Swapping interface residues in an antibody against a DUF4242 domain

The target was a DUF4242 domain-containing protein from Gammaproteobacteria incertae sedis, and the binder was an antibody Fv.

Target sequence: MYVAIRHEISDSNAFWEKASSFVIPPDIKLLYSFPNQDGAKGNCLWEAESVAAVKKFVEGNLGQFSINEYYEVNPNNSIGIQ

Starting design: VH: QVQLVQSGAEVKKPGASVKVSCKASGYLSLFASIHWVRQAPGQGLEYMGWIFLYNGATNYAQKFQGRVTMTRDTSISTVYMEVRRLRSDDTAVYYCATLQQYNFVWGQGTLVTVSS VL: DIVMTQSPSSLSASVGDRVTITCRASQNIDNRLHWYQHEPGKAPKLLIYAATYLEGGVTSRFSGSGSGTDFTLTISTLQPEDFATYYCLQFYETPFTFGGGTKVDIK

A model of the two together, with the target as the first chain:
């Protein structure tokens, strides 16, 4: 399944610094990461078995630097995935 | 695919310093870090630390704090790792690496020899 | 820094033997451990990621187990190409740390 995340990043330097140095576990896969120009916002797309798996990882590593909205993507009505 | 190409082998005397370069070819996001690992002859792998390309922030393993400096020049996609006050036990192959998901992409290694 | 204690530091074995190698972490690292195979003069080769997952293209003779603080790499039937040095690496937090390595030699 696919999980989209919208990041509102309160500490851009800390967020992206931490993101650059951790290793993604094998049960989830980062497909796309779209930071805005100053890195205070980001959108990501993940492939995973559940929203909970992605949320656990992202909140555990980055949640102190951001407010994150998670939702399951409908792949049948999407363009650019599958 | 990103490739990391390191500068050539160096021979130094104790007390000197060495600066090893690591140049990325292909695409590498500025929101990536370059990690450094070394291996002395007959010894294990040692993690040295990392530099974040976007802002130059560094994190050094405790053993190397105070003697190692990492810098970057994003205009030429190059990172530098400098070891000061070299000792004979700093003789090693030094590797740069960057993470692609859970796996490192490694540079080819740079042999630094410290001898009188 | 998280200390990784790897044992044994070396072992001698024959082709066909079952080999086990262990790493102990100084704190809980969940499953955030890789196993590497390393030959001098080459970059480390990833074998097992996240404690238990076999890397693509790696023979199924290799397996990993454990979580928390205690981890094991197993080679079920040692082959001539498996005589190398093996390292664990924790990736729970930076700075990352390697175990001390295990050299597997021909008996």
């Amino acid at each position: 399944m696919y999980v989209a995340i919208r990041h509102e990043i309160s500490d851009s330097n800390a967020f992206w610094e931490k993101a650059s140095s951790f290793v993604i576990p094998p049960d989830i896969k980062l497909l796309y990461s779209f930071p805005n120009q100053d890195g205070a916002k980001g959108n990501c797309l993940w492939e995973a078995e559940s929203v909970a798996a992605v949320k656990k990882f992202v909140e555990g590593n980055l949640g102190q630097f951001s407010i994150n909205e998670y939702y399951e993507v409908n792949p049948n009505n999407s363009i650019g995935i599958q | 695919q990103v490739q990391l190409v390191q500068s050539g082998a160096e021979v130094k005397k104790p007390g000197a310093s060495v600066k090893v370069s690591c140049k990325a070819s292909g695409y590498l996001s500025l929101f990536a870090s370059i990690h450094w690992v070394r291996q002395a002859p007959g010894q294990g792998l040692e993690y040295m630390g990392w530099i974040f390309l976007y802002n130059g922030a560094t994190n050094y393993a405790q053993k190397f704090q105070g003697r190692v400096t990492m810098t970057r020049d994003t205009s030429i996609s190059t990172v530098y790792m400098e070891v000061r006050r070299l000792r004979s036990d700093d003789t090693a192959v030094y590797y740069c690496a960057t993470l692609q998901q859970y796996n490192f992409v490694w540079g080819q290694g740079t042999l630094v020899t410290v001898s009188s | 820094d998280i200390v990784m204690t790897q044992s044994p530091s070396s072992l001698s074995a024959s082709v066909g033997d079952r080999v086990t190698i262990t790493c102990r972490a100084s704190q809980n690292i969940d499953n955030r451990l890789h196993w590497y195979q390393h030959e001098p003069g080459k970059a480390p080769k990833l074998l097992i990621y996240a404690a238990t997952y076999l890397e693509g293209g790696v023979t199924s003779r290799f397996s990993g187990s454990g979580s928390g603080t205690d981890f094991t790499l197993t080679i079920s039937t040692l082959q001539p190409e498996d005589f190398a040095t093996y390292y664990c690496l924790q990736f729970y937090e930076t700075p990352f740390t390697f175990g001390g390595g295990t050299k597997v030699d021909i008996k």

Residues are numbered sequentially along each chain. Binder residues are labelled heavy or light, and all others belong to the target. Every structure and binding change here was computed, not measured.

The starting design straddled a target helix and the loop after it. Heavy Phe31, Trp50 and Phe52 covered the helix around Trp16 and Glu17, heavy Ser33 hydrogen-bonded to Ser20, and light Thr94 met Ser21. In the loop, heavy Leu99 and light Phe91 and Phe96 surrounded Val23, while light Tyr49, Ala50 and Tyr53 lay against Pro26. Heavy Gln101 hydrogen-bonded to the backbone of Leu30, in a strand. Each candidate was made from the template, the best design so far, and compared with it.

Candidate 1. Heavy Tyr102Gly appeared to compromise predicted binding. This CDR-H3 tyrosine had only grazed Val23 and Ile24, and the glycine variant could not be placed reliably. Glycine removes the side chain and frees the backbone, which may have loosened the CDR.

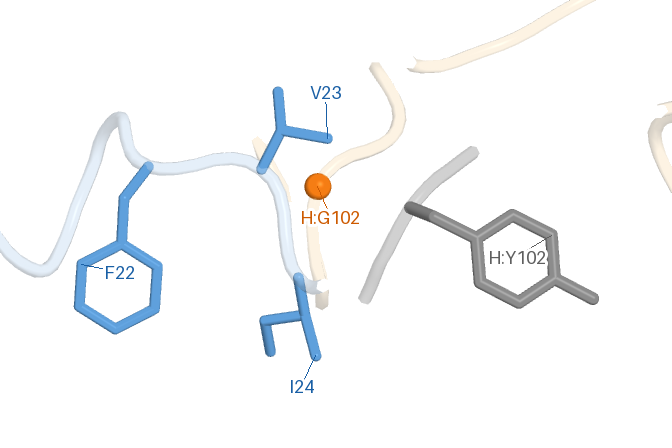
Heavy Tyr102Gly beside target Phe22, Val23 and Ile24, with the old side chain gray, the new one orange and target residues blue. Dashes in these pictures mark polar contacts in a single prediction; the text goes by what most predictions agree on, which may be fewer bonds.

Candidate 2. Heavy Leu99Arg + heavy Tyr102His was predicted to bind worse than the template. Leu99, in CDR-H3, had rested against Val23, and the new contacts were uncertain. A charge beside that nonpolar side chain was a plausible cost, though the histidine may also have contributed.

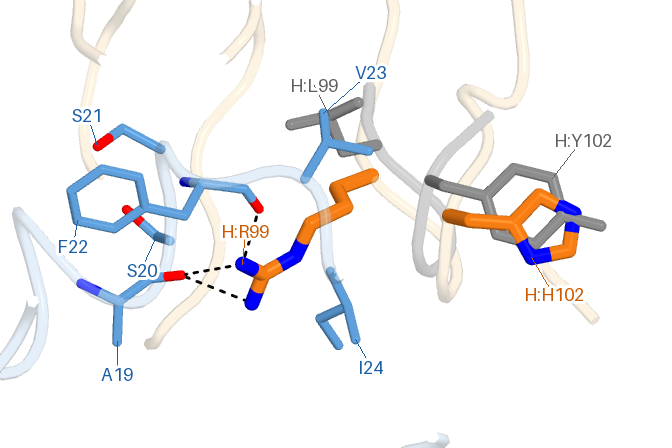
Heavy Leu99Arg + heavy Tyr102His near target residues Ala19 to Ile24.

Candidate 3. Per the model, heavy Tyr102Phe probably lowered affinity. The swap kept the ring near Val23 and Ile24 and removed only its hydroxyl, yet no dependable pose emerged. The tyrosine's faint contacts did not explain the loss.

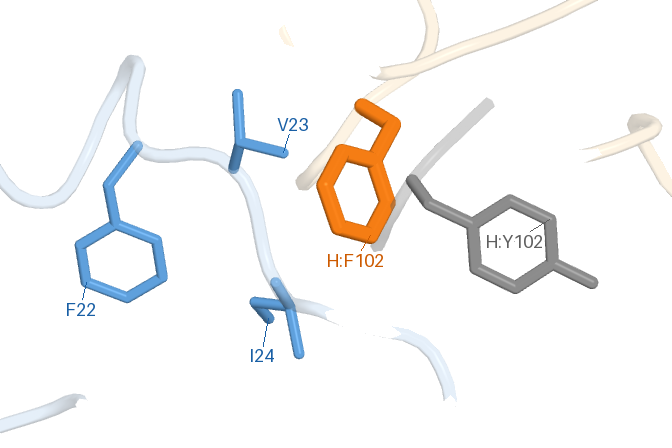
Heavy Tyr102Phe beside target Phe22, Val23 and Ile24.

Candidate 4. With heavy Phe31Asp + light Phe96Pro, predicted affinity slipped. The CDR-H1 ring had lain against Trp16 and Pro35, and the CDR-L3 ring against Val23. The variant's placement was uncertain, but losing aromatic cover on either nonpolar patch could have been responsible.

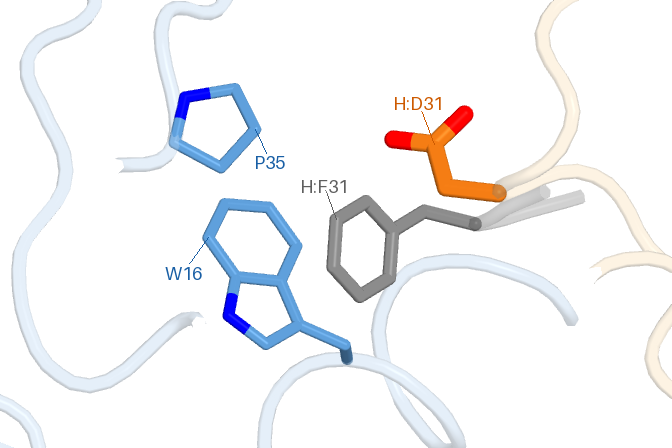
Heavy Phe31Asp, laid onto the template's pose, with target Trp16 and Pro35.

Candidate 5. According to the prediction, heavy Phe31Met + heavy Ala32Tyr + heavy Gln101Ala made the binder worse at holding the target. The swaps removed the ring beside Trp16, added bulk where alanine had skimmed Ser20, and deleted the amide that bonded to Leu30. With three changes and no trustworthy pose, the cause stayed open.

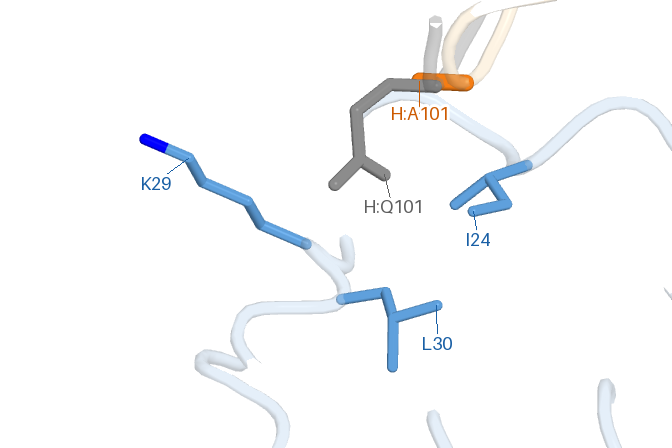
Heavy Gln101Ala with target Ile24, Lys29 and Leu30.

Candidate 6. Heavy Phe52Ala appeared to weaken binding in the model. This CDR-H2 ring had spanned Trp16, Glu17 and Ser20 on the helix. The alanine variant did not settle into a clear position, and a methyl group was presumably too small to cover that face.

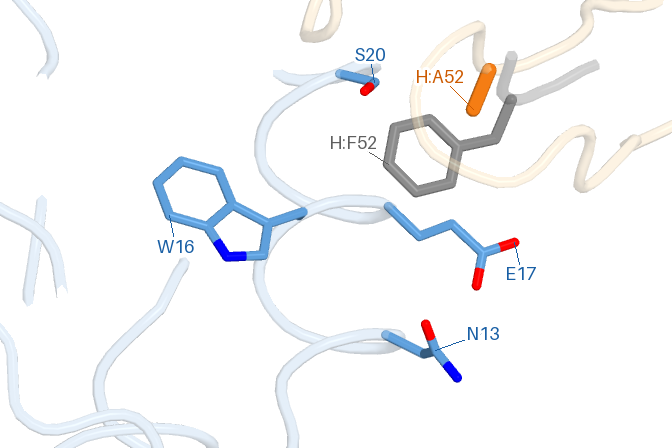
Heavy Phe52Ala with target Asn13, Trp16, Glu17 and Ser20.

Candidate 7. Heavy Tyr102Arg was predicted to bind better than the template. Where tyrosine had hardly reached the target, arginine hydrogen-bonded to the backbone of Ile24, Pro25 and Ile28. Its length and multiple hydrogen-bond donors probably suited the carbonyls there as glycine, phenylalanine and tyrosine could not. Although heavy Ser33 lost its packing against Ser20, this candidate became the template.

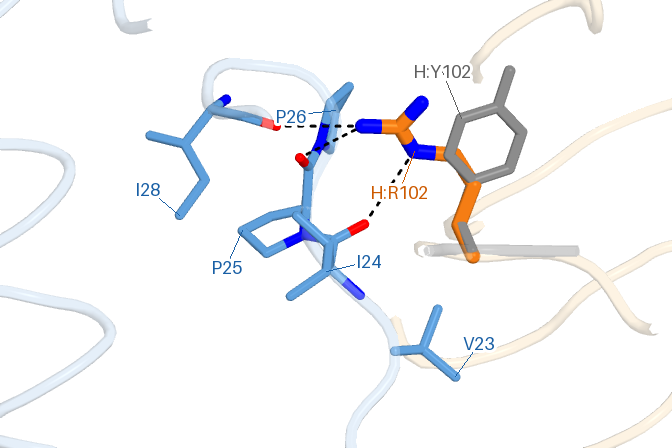
Heavy Tyr102Arg with target Val23, Ile24, Pro25, Pro26 and Ile28.

Candidate 8. Per the model, heavy Tyr54Asn + heavy Ala57Leu + heavy Leu99Glu probably lowered affinity a great deal. The two CDR-H2 residues had been peripheral, whereas Leu99 now sat against both Ser21 and Val23. No reliable pose resulted. As with arginine earlier, a charge at position 99 was a reasonable suspect, but neither was tested alone.

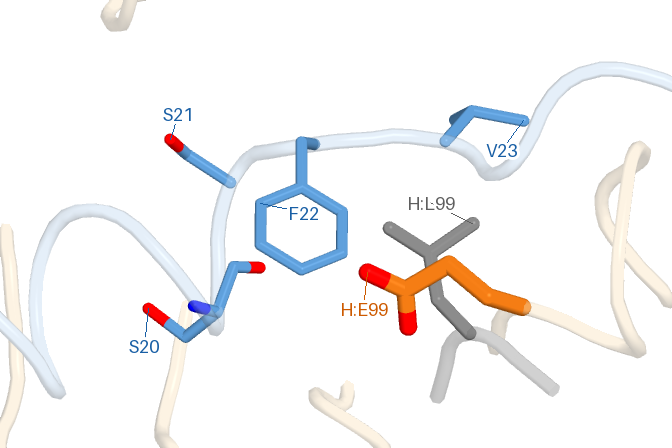
Heavy Leu99Glu with target Ser20, Ser21, Phe22 and Val23.

Candidate 9. With heavy Phe31Tyr + heavy Ala32Ser + light Tyr49Asn, predicted affinity climbed sharply. Tyr31 kept the contacts with Trp16 and Pro35, Ser32 remained at the edge of Ser20, and Asn49, in the light framework, still met Pro26. Heavy Arg102 gained packing against Pro26, perhaps because the smaller Asn49 left it room. The credit could not be divided here, and all three swaps entered the template.

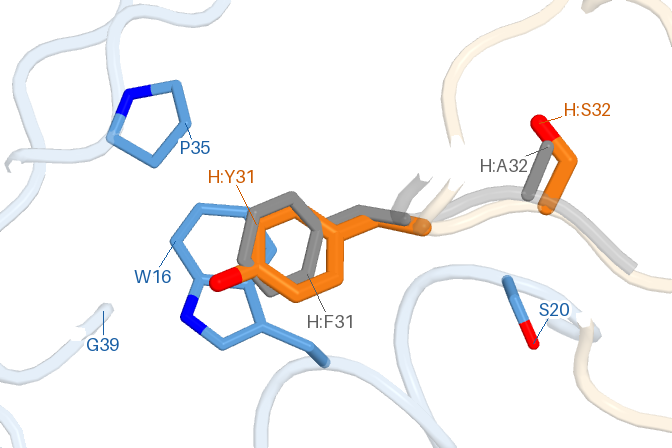
Heavy Phe31Tyr + heavy Ala32Ser with target Trp16, Ser20, Pro35 and Gly39.

Candidate 10. According to the prediction, light Tyr53Leu left the binder worse at holding the target. Both side chains touched Pro26 from CDR-L2, so the contacts alone gave no reason. Proline often stacks well on flat aromatic rings, which a branched leucine may have imitated poorly.

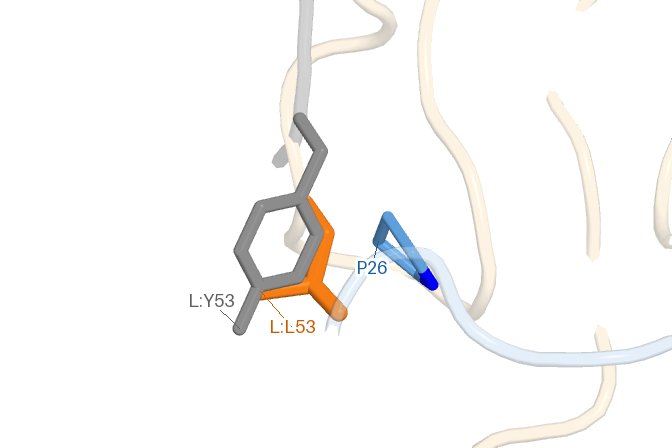
Light Tyr53Leu beside target Pro26.

Candidate 11. Light Phe91Tyr appeared to boost predicted binding. The CDR-L3 ring lay against Val23 before and after, and no new hydrogen bond to the target accounted for the gain. The hydroxyl was carried forward in the template.

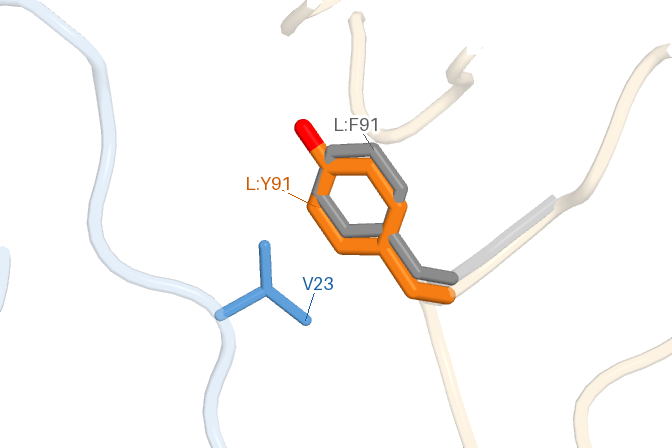
Light Phe91Tyr beside target Val23.

Candidate 12. Heavy Asn55Thr + light Tyr53His was predicted to bind better than the template. In CDR-H2, threonine nestled against Asn13, which asparagine had only brushed. Histidine kept a flat ring on Pro26, consistent with the stacking idea. Either swap could have supplied the gain, and both were kept.

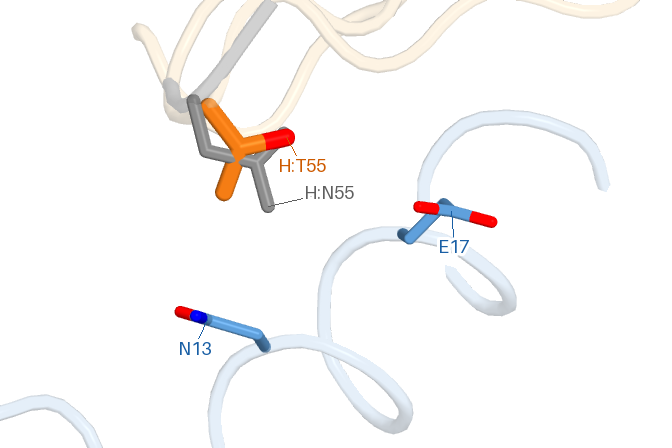
Heavy Asn55Thr with target Asn13 and Glu17.

Candidate 13. Per the model, heavy Tyr31Phe probably lowered affinity. This reversal isolated one swap from candidate 9 and showed that the tyrosine was favored in its own right. Both rings contacted Trp16 and Pro35, leaving the hydroxyl's benefit unexplained.

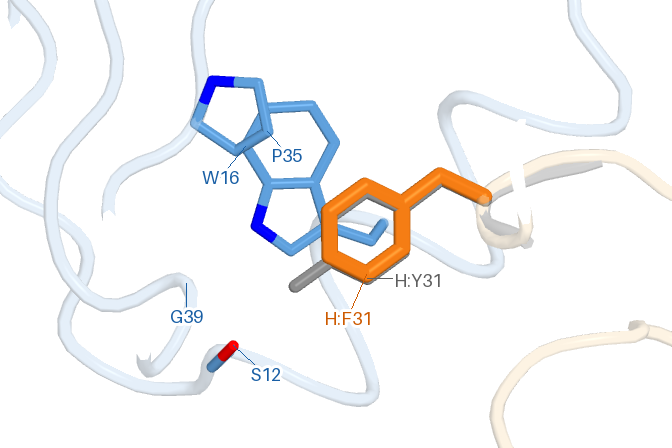
Heavy Tyr31Phe with target Ser12, Trp16, Pro35 and Gly39.

Candidate 14. With heavy Ser32Ala + heavy Arg102Tyr + light Asn49Tyr, predicted affinity fell steeply. All three swaps restored starting residues. Position 32 stayed marginal, and light Tyr49 leaned on Pro26, from which asparagine had by now largely withdrawn. Heavy Tyr102, however, gave up arginine's backbone hydrogen bonds and its Pro26 contact. Given candidate 7, that was the likeliest main cost.

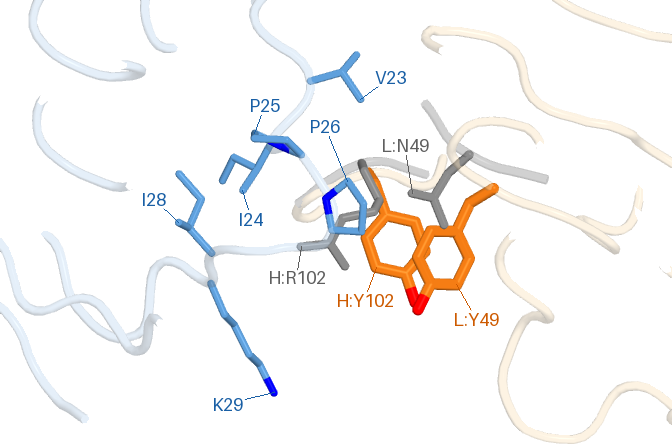
Heavy Arg102Tyr + light Asn49Tyr with target Val23 to Pro26, Ile28 and Lys29.

Candidate 15. According to the prediction, heavy Gln101Tyr made the binder far worse at holding the target. Tyrosine retained the main-chain hydrogen bond and packing with Ile24, and it lay against Leu30. However, glutamine's bond to the Leu30 backbone disappeared, and heavy Arg102 lost its packing on Pro26. Extra bulk apparently could not replace a well-placed amide.

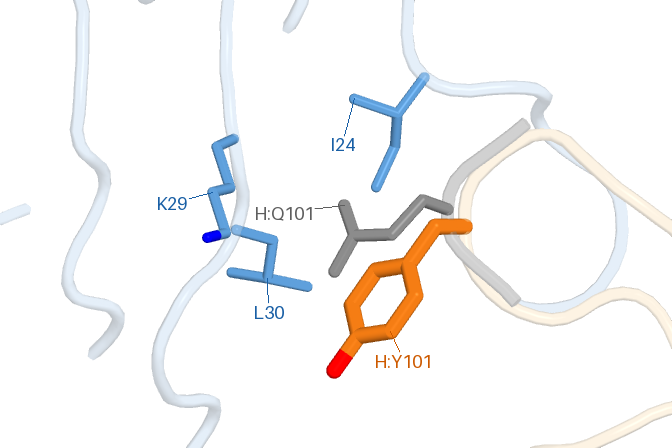
Heavy Gln101Tyr with target Ile24, Lys29 and Leu30.

Candidate 16. Heavy Leu99Tyr + light Tyr91His appeared to compromise predicted binding severely. Both new residues still touched Val23, but position 99 lost Ser21, while heavy Gln101 gained packing against Leu30. A bulkier ring on one side of Val23 and a smaller, more polar one on the other may have spoiled the fit. Their separate effects were unknown.

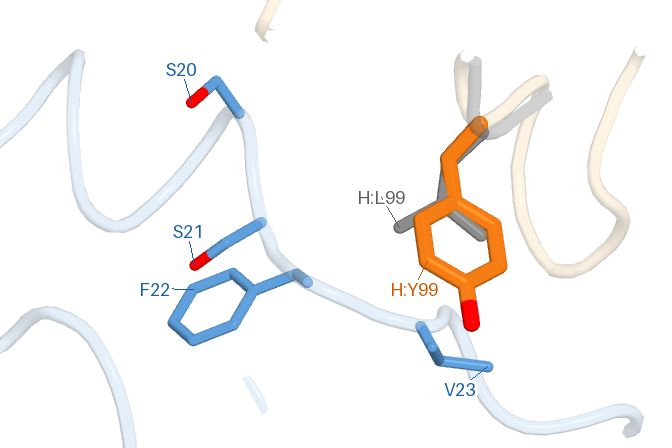
Heavy Leu99Tyr with target Ser20, Ser21, Phe22 and Val23.

Candidate 17. Heavy Tyr31Trp was predicted to bind far worse than the template. Tryptophan kept Trp16 and Pro35 and also reached Gly39, so more contact did not mean a better outcome. The larger ring may have crowded the site, and like phenylalanine it lacked tyrosine's hydroxyl.

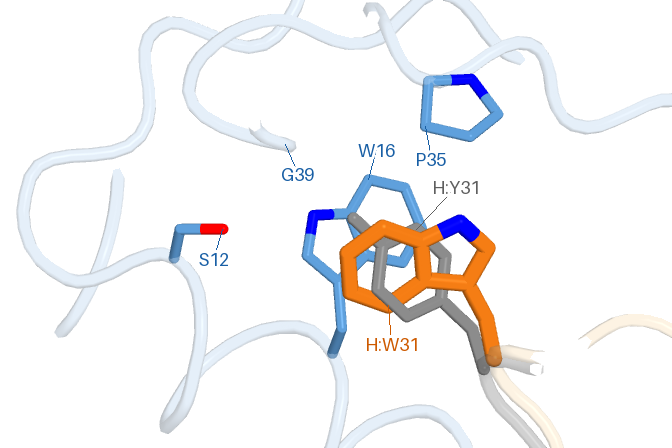
Heavy Tyr31Trp with target Ser12, Trp16, Pro35 and Gly39.

The best design overall was candidate 12, which had a confidently modelled interface and was predicted to bind far better than the start. It carried heavy Phe31Tyr + Ala32Ser + Asn55Thr + Tyr102Arg and light Tyr49Asn + Tyr53His + Phe91Tyr.

Final design: VH: QVQLVQSGAEVKKPGASVKVSCKASGYLSLYSSIHWVRQAPGQGLEYMGWIFLYTGATNYAQKFQGRVTMTRDTSISTVYMEVRRLRSDDTAVYYCATLQQRNFVWGQGTLVTVSS VL: DIVMTQSPSSLSASVGDRVTITCRASQNIDNRLHWYQHEPGKAPKLLINAATHLEGGVTSRFSGSGSGTDFTLTISTLQPEDFATYYCLQYYETPFTFGGGTKVDIK

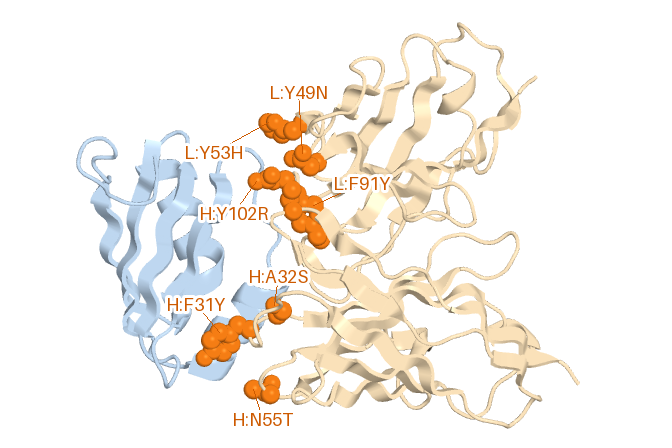
The whole final complex, with the target pale blue, the binder pale orange and side chains that differ from the start as orange spheres.

Against this target, the predictions favored aromatic cover on the helix: tyrosine at heavy 31 against Trp16 and Pro35, and phenylalanine at heavy 52 across Trp16, Glu17 and Ser20. Heavy Ser33, Trp50 and Thr55 completed that face. Along the loop and adjoining strand, they favored side chains that hydrogen-bond to the target's backbone, namely arginine at heavy 102 and glutamine at heavy 101. Val23 was best served by heavy Leu99 and light Tyr91, and Pro26 by a flat ring at light 53.

The predictions disfavored shrinking heavy 52, putting phenylalanine or tryptophan at heavy 31, placing leucine at light 53, and trading the polar side chains at heavy 101 and 102 for rings. Charge or extra bulk at heavy 99 also looked best avoided, although that evidence came only from combined swaps.